Substitutions in a nanobody designed against a NUMOD4 domain-containing protein

The target was a NUMOD4 domain-containing protein from Cytophagales, or possibly one domain of it: MAKKVSFMHLVDRVWDIQGFPNYFFGHDKQLYRFDSRGQVKINKRVVIGTTQGYVLKRKFYSLSQLRPLLRRSSSCEQPIIDHPADS

The starting binder was a nanobody (VHH): DVQLVESGGGLVQAGGSLRLSCAASGFTFSSYPMYWGRQAPGKGREWVSGITALTGRTAYASSVKGRFTISRDNAKNTLYLQMNNLKPEDTALYYCARVVIDYDSGNLIAYWGQGTQVTVSS

Computed backbone of the complex, before any changes:
Amino acid sequence: MAKKVSFMHLVDRVWDIQGFPNYFFGHDKQLYRFDSRGQVKINKRVVIGTTQGYVLKRKFYSLSQLRPLLRRSSSCEQPIIDHPADS
Amino acid sequence: DVQLVESGGGLVQAGGSLRLSCAASGFTFSSYPMYWGRQAPGKGREWVSGITALTGRTAYASSVKGRFTISRDNAKNTLYLQMNNLKPEDTALYYCARVVIDYDSGNLIAYWGQGTQVTVSS
Repeated sequence: MAKKVSFMHLVDRVWDIQGFPNYFFGHDKQLYRFDSRGQVKINKRVVIGTTQGYVLKRKFYSLSQLRPLLRRSSSCEQPIIDHPADS
Repeated sequence: DVQLVESGGGLVQAGGSLRLSCAASGFTFSSYPMYWGRQAPGKGREWVSGITALTGRTAYASSVKGRFTISRDNAKNTLYLQMNNLKPEDTALYYCARVVIDYDSGNLIAYWGQGTQVTVSS
């Protein structure tokens, strides 16, 4: 079994999303979410054809659909503990 | 191409100090969180410290907290690790890293430099 190395990914929370309080965009332009334990998880980007977006609350939203909902965040960032990829 | 070049390692007595540098090129340094890791002889690589891009928030492994200080100078595209009160168990090859998200898998991918050797004698 491959040895796992813990890796803490730090994120600057920059944009909150109106109507989706458990989601935010980081300075790296990636979407993150809080899980039920309050931990921050990467919210994977989805590409459908040439359209990029994300799934929030089980529904797909394109980047253009999300943009008008963005609000600047003043919240503290939460570290992300991610599992490293196998070597 | 992304390049990360570590320097500042060396031989130091226990209780001593060293300051490591990591010169970055080939990407917008100021836009990314940056990390230090290390690999001791016969062991796997471990995360040591990280610093965010925008707010400069820091985090440390428990084994180094209070002794090591990570910092960055975005004007010089340089990451630093100030290591104080060094112990023999800090002996390792020290690497800086840039981390990106693999959008296909959602996993983190670390790009490491070549490393700079730190040896702490008792």

The site lay largely on strands of the target and their adjoining loops. Binder Y35, W47, V99 and W112 gathered around target F7, near the start of a stretch that continued through M8, H9 and L10. The binder's CDR2 loop hydrogen-bonded to target D12 and touched H27 and Q78, while CDR3 reached target Q30, Y32, I42, K44 and R45. Residues are numbered sequentially along each chain, not by an antibody scheme. All structures and changes in binding were computed predictions, and none was checked by experiment.

The first variant combined S30D, P33A and Y103P, and its predicted binding was stronger than that of the starting design. Binder Y103 had rested against target Q30 and R45. Proline stayed against R45 and formed a main-chain hydrogen bond with it, while neighbouring binder D104 gained a salt bridge to the same arginine. Binder L108 and A110 also reached target A85 and D86. Proline restricts the backbone and may have held CDR3 in a suitable shape, although its effect was not separated from those at the lightly engaged positions 30 and 33. All three substitutions were carried forward.

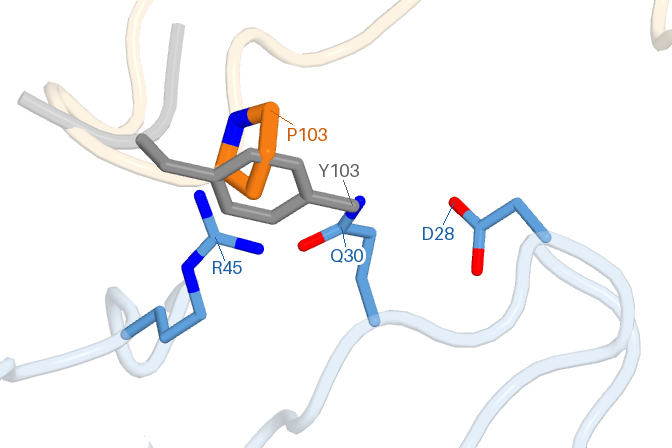
Binder Y103P beside target D28, Q30 and R45, with the old side chain in gray, the new one in orange and target residues in blue. Only one of the repeated predictions is pictured each time, with dashes for its possible hydrogen bonds; only those that persist from model to model count as bonds in the text.

With D30N, S31Y, T52F and R57T, the modelled interaction became much weaker than in the best design so far, and the binder could not be placed reliably. Binder T52 had touched target L10 and hydrogen-bonded to D12. Phenylalanine adds bulk and has no hydroxyl for that bond, a plausible cause among the four changes. None was kept.

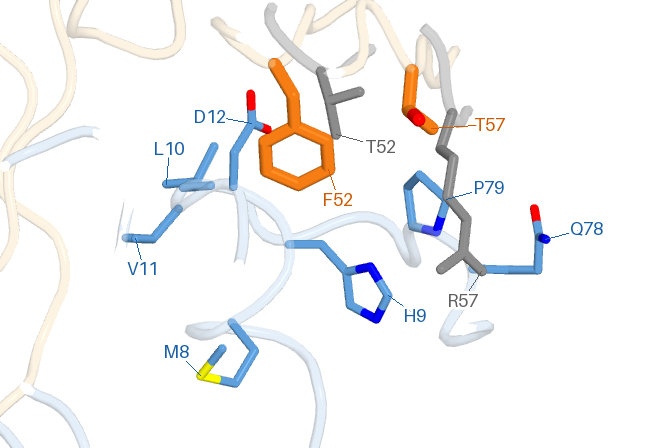
Binder T52F and R57T with target M8 through D12, Q78 and P79.

The predicted effect of L54F, R57F and G106H was negative, and they were discarded. Binder F54 lost the leucine's contact with target H27, and F57 lost the arginine's hydrogen bond to the target C76 backbone. The links from binder P103 and D104 to target R45 also disappeared. Binder H106 settled against target I42 and K44, and contacts appeared near the target's N terminus, but these apparently did not compensate.

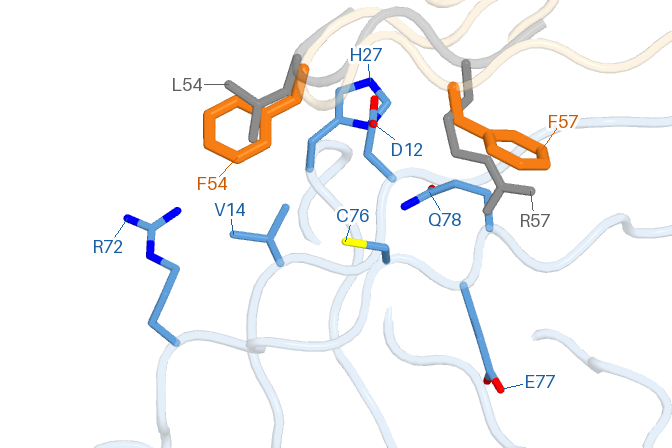
Binder R57F and L54F among target residues including D12, H27, C76 and Q78.

A variant carrying D30A, R57Q and A59D had far weaker predicted binding and was dropped. It gave no dependable complex to inspect. Binder A59 had lain against target L10, so aspartate may have forced a charge against a hydrophobic side chain, though the other substitutions could have contributed.

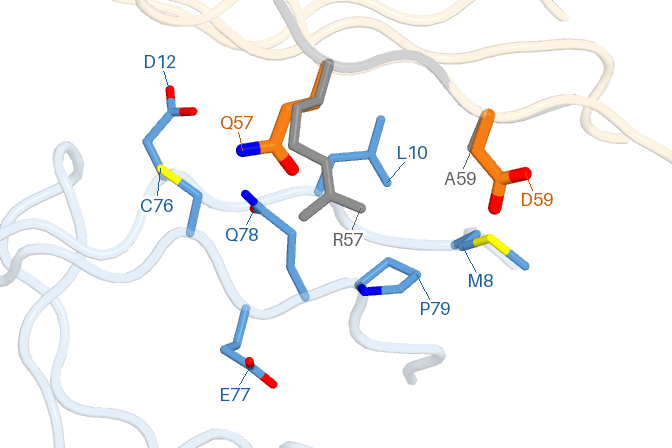
Binder R57Q and A59D, laid onto the earlier design's pose, near target L10, C76 and Q78.

Next came R57T, P103Y, D104P and S105N, which weakened the modelled interaction and were not retained. Binder Y103 gained a hydrogen bond to target Q30 but lost the main-chain bond to R45, and P104 could not replace the aspartate's salt bridge. Binder T57 still touched target Q78 but made no bond to C76. These lost polar links may together explain the decline.

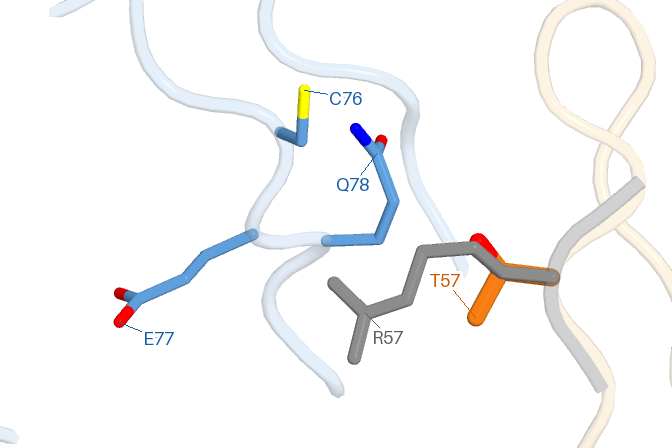
Binder R57T beside target C76, E77 and Q78.

Combining T52S, L54I and P103Y left predicted binding about the same, and the best design so far stood. Binder S52 preserved the hydrogen bond to target D12, and I54 made the same contacts as leucine, as might be expected of conservative replacements. The main-chain bond and salt bridge to target R45 were lost again, so their loss did not always bring a net penalty.

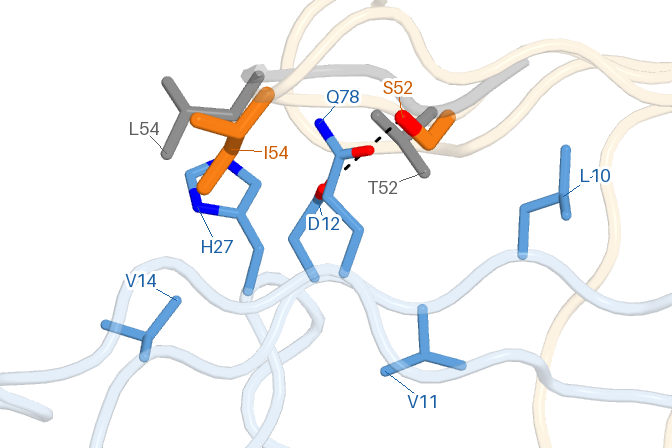
Binder L54I and T52S with target residues including L10, D12 and H27.

The single substitution I101V strengthened the modelled interaction and was carried forward. Isoleucine had contacted target Q30, Y32 and I42, whereas valine contacted H9, Q30 and I42. Valine keeps the branched hydrophobic shape with one carbon fewer and may have fitted more comfortably. The contacts alone did not explain the gain, particularly as binder W112 lost its contact with target V5.

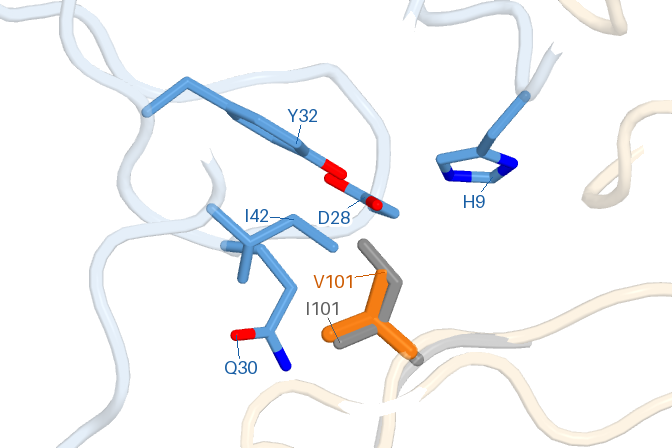
Binder I101V among target H9, D28, Q30, Y32 and I42.

On its own, T52R had a large negative predicted effect and was set aside. No credible bound arrangement emerged. The small threonine had fitted against target L10 and D12, and the interface as it then stood may have been unable to accommodate a long arginine.

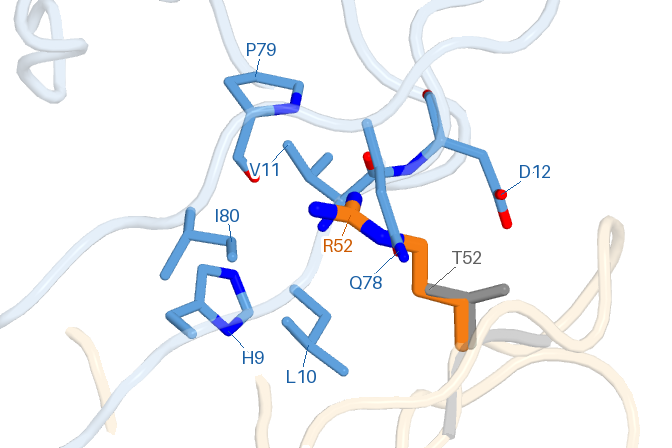
Binder T52R, laid onto the earlier design's pose, near target L10, V11, D12, Q78 and P79.

Predicted binding was much weaker with T55D, which was also rejected. Binder T55 had hydrogen-bonded to target D12 through both its backbone and its side chain. The variant's position on the target was uncertain, but replacing a hydroxyl with a carboxylate beside another carboxylate probably introduced repulsion.

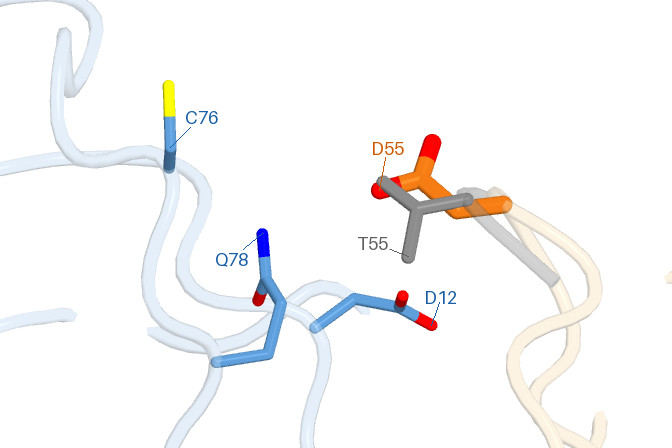
Binder T55D with target D12, C76 and Q78.

The set R57I, V101I, P103Y and S105T made the modelled interaction weaker and was not adopted. Binder I57 still touched target Q78, and T105 made no lasting contact. Binder I101 traded target H9 for Y32, undoing the earlier favorable substitution, while Y103 lay against target Q30 and the links to R45 vanished. Either of those CDR3 changes could have been costly.

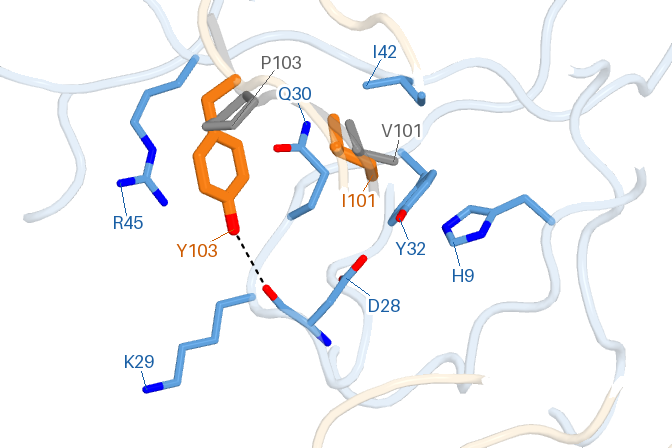
Binder V101I and P103Y near target H9, Q30, Y32, I42 and R45.

When D30S, T52R and R57T were made together, the predicted effect was strongly negative, and the best design so far was unchanged. Binder D30 had had no stable partner, and R57 had leaned on target Q78. The variant could not be docked with confidence, as with T52R alone, which suggested that the other two changes did not help the arginine fit.

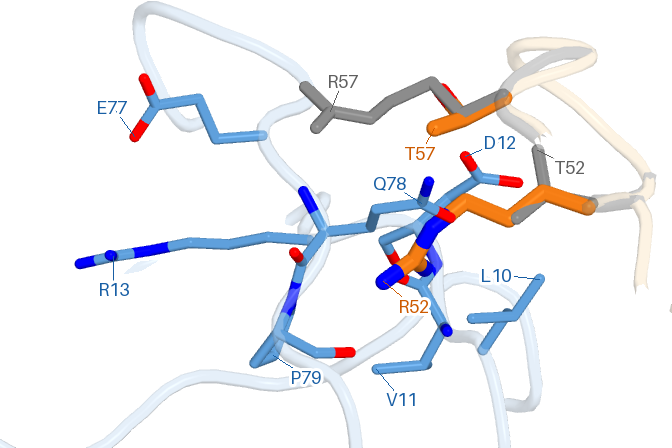
Binder T52R and R57T, laid onto the earlier design's pose, near target L10, D12, Q78 and P79.

N107T had an essentially neutral predicted effect and was not kept. Neither asparagine nor threonine made persistent contact with the target. Binder V101 lost its contact with target H9 at no evident cost.

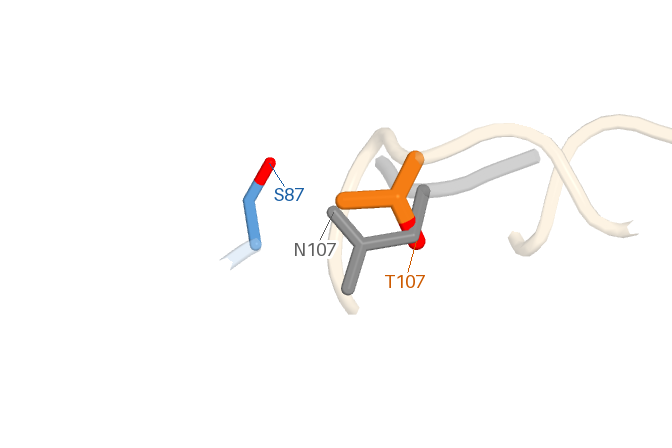
Binder N107T near target S87.

A variant with Y35D, T52R, T58G and G106A showed stronger predicted binding and became the best design so far. Binder Y35 had covered target F7, H9 and L10, hydrogen-bonding to the latter two. The smaller D35 instead touched target M8 and bonded to its backbone. Binder R52 now lay along target L10, D12 and Q78 and hydrogen-bonded to the backbone of V11, Q78 and P79, a role suited to arginine's long reach and multiple donors. Binder A106 added packing against target I42 and K44, while position 58 made no steady contact before or after.

Since T52R alone had been strongly unfavorable, its effect depended on the accompanying substitutions. Removing the bulky tyrosine may have let the partners settle differently, or G58 may have relaxed CDR2, but no variant separated these possibilities.

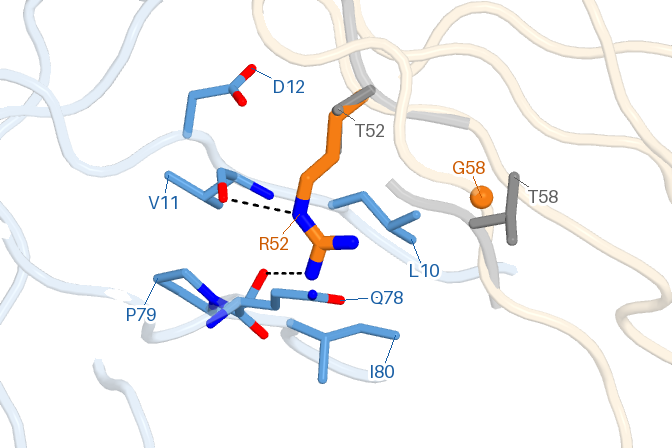
Binder T52R and T58G with target L10, V11, D12, Q78, P79 and I80.

After A33N, A59W, V99D and V101I, the modelled interaction was far weaker, and the variant was discarded. No reliable complex was obtained. Binder A33 and A59 had sat by target L10, and binder V99 against target F7 and H9. Added polarity, bulk or charge at these small nonpolar positions could each have disrupted the fit.

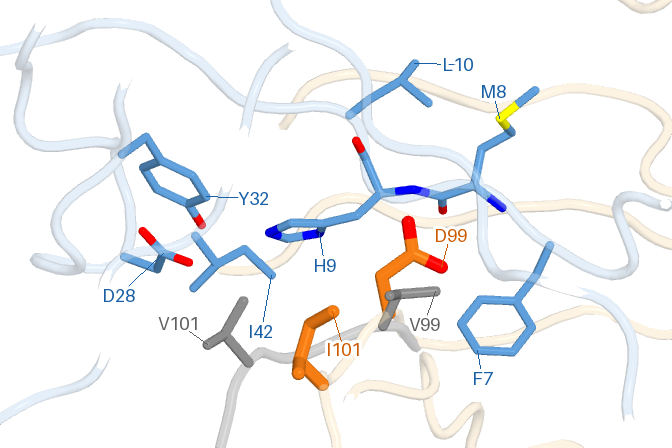
Binder V101I and V99D, laid onto the earlier design's pose, near target F7, H9, Y32 and I42.

D35W, I51S and V99Y together had a negative predicted effect and were left behind. Binder W35 kept the bond to the target M8 backbone and reached F7, while binder Y99 left F7 and hydrogen-bonded to target H9 and the L10 backbone. Position 51 still only grazed the target. However, binder A33, V101 and L108 lost contact with target L10, Q30 and F7, respectively. The two large rings may have made their own contacts at the expense of the surrounding packing.

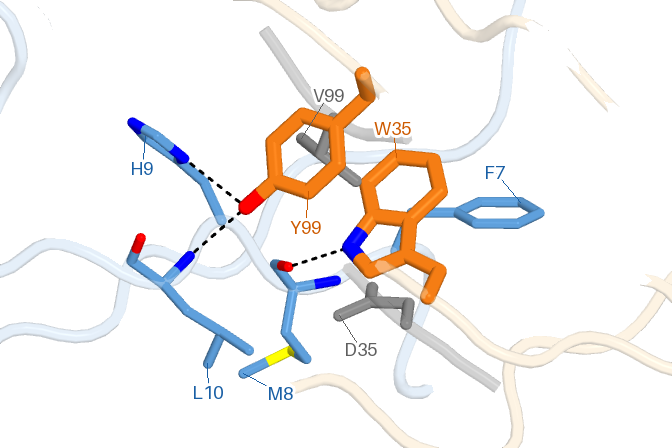
Binder V99Y and D35W beside target F7, M8, H9 and L10.

The combination D30S, R57T and N107T had a positive predicted effect, and all three were carried forward. Binder R57 had simply rested on target Q78, whereas T57 hydrogen-bonded to it. Position 30 still had no stable partner, and T107 brushed target I42. Binder R52 also gained contact with target V11, and binder V101 with target Y32. R57T had previously appeared only in unfavorable combinations. A short, neutral side chain may have suited this spot once R52 also lay against Q78, although its contribution was not isolated.

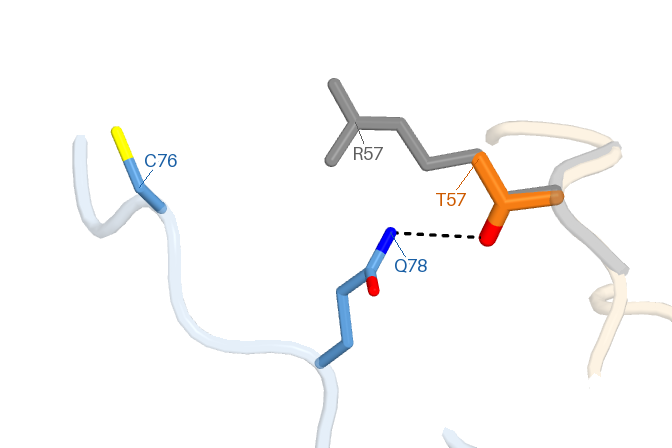
Binder R57T beside target C76 and Q78.

With S105T, the modelled interaction was about as strong as before, and serine was retained. Neither residue held a contact with the target, so the extra methyl group presumably had little to act on.

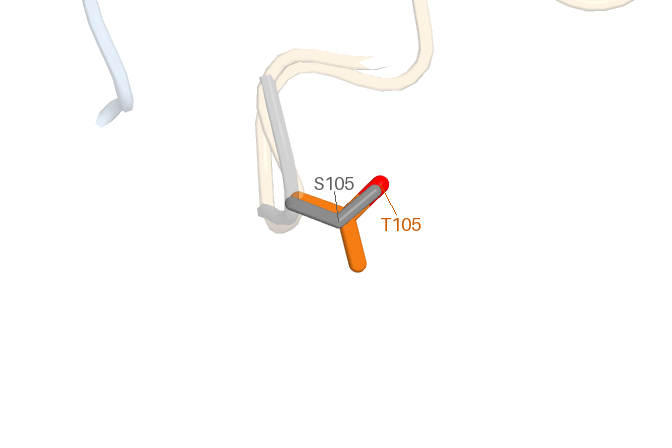
Binder S105T, with no target residue close enough to be drawn.

Introducing S31T, G50R and P103V made predicted binding much weaker, and none was kept. The binder had no well-defined placement. Its G50 had been just within reach of target L10, where there may have been no room for arginine. Replacing binder P103 could also have disturbed the contacts with target Q30 and R45.

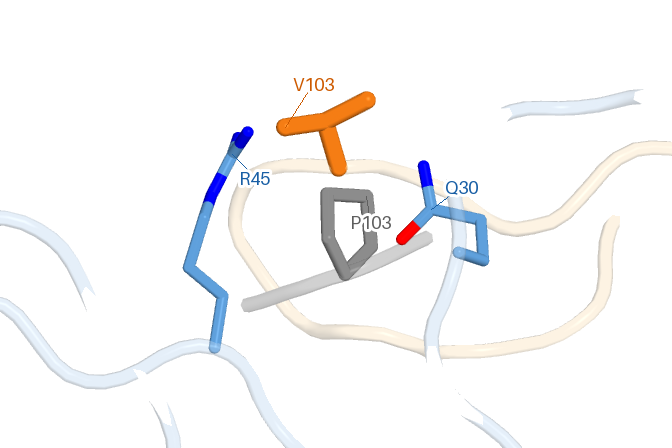
Binder P103V, laid onto the earlier design's pose, beside target Q30 and R45.

For G50Y, L54E and I109L, the predicted effect was strongly negative, and the variant was rejected. Again there was no trustworthy complex, and again a large side chain had replaced binder G50. In addition, L54E put a negative charge where leucine had touched target D12 and H27. Crowding or repulsion seemed likelier causes than the conservative change at binder I109, which had only skimmed target F7.

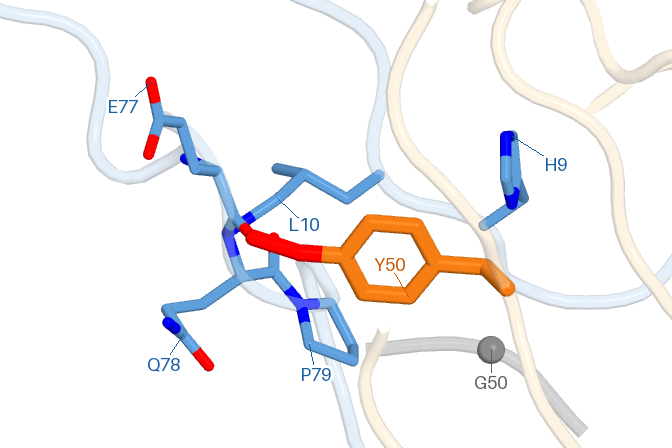
Binder G50Y with target H9, L10, E77, Q78 and P79.

The best design overall carried P33A, Y35D, T52R, R57T, T58G, I101V, Y103P, G106A and N107T, with position 30 back at serine. Its interface was modelled with confidence, and its predicted binding was far stronger than that of the starting design.

Its sequence was: DVQLVESGGGLVQAGGSLRLSCAASGFTFSSYAMDWGRQAPGKGREWVSGIRALTGTGAYASSVKGRFTISRDNAKNTLYLQMNNLKPEDTALYYCARVVVDPDSATLIAYWGQGTQVTVSS

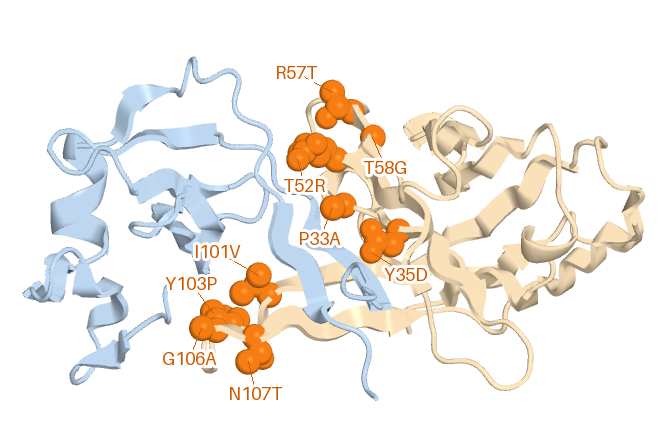
The whole final complex, with the target in pale blue, the binder in pale orange and side chains that differ from the start as orange spheres.

The predictions favored a binder that covered target F7 through L10 with mostly nonpolar side chains, supplied by W47, A59, V99, L108 and A110, while binder D35 bonded to the target backbone. At target D12, they favored hydrogen bonds from the backbone of binder residues 53 to 55 and the hydroxyl of T55. Binder R52 bridged target V11 to Q78 and P79, but was favored only in the company of D35, G58 and A106, and binder T57 added a bond to Q78. In CDR3, the preferred side chains were compact: valine at 101 against target Q30, Y32 and I42, proline at 103 against R45, and alanine at 106 against I42 and K44. Of these preferences, only the valine's benefit was shown by a single substitution.

The predictions disfavored aspartate at binder position 55, beside target D12, and arginine at 52 without its accompanying changes. Less directly, from combined substitutions, they argued against acidic residues at binder positions 54, 59 and 99, large side chains at 50, and paired aromatic rings at 35 and 99.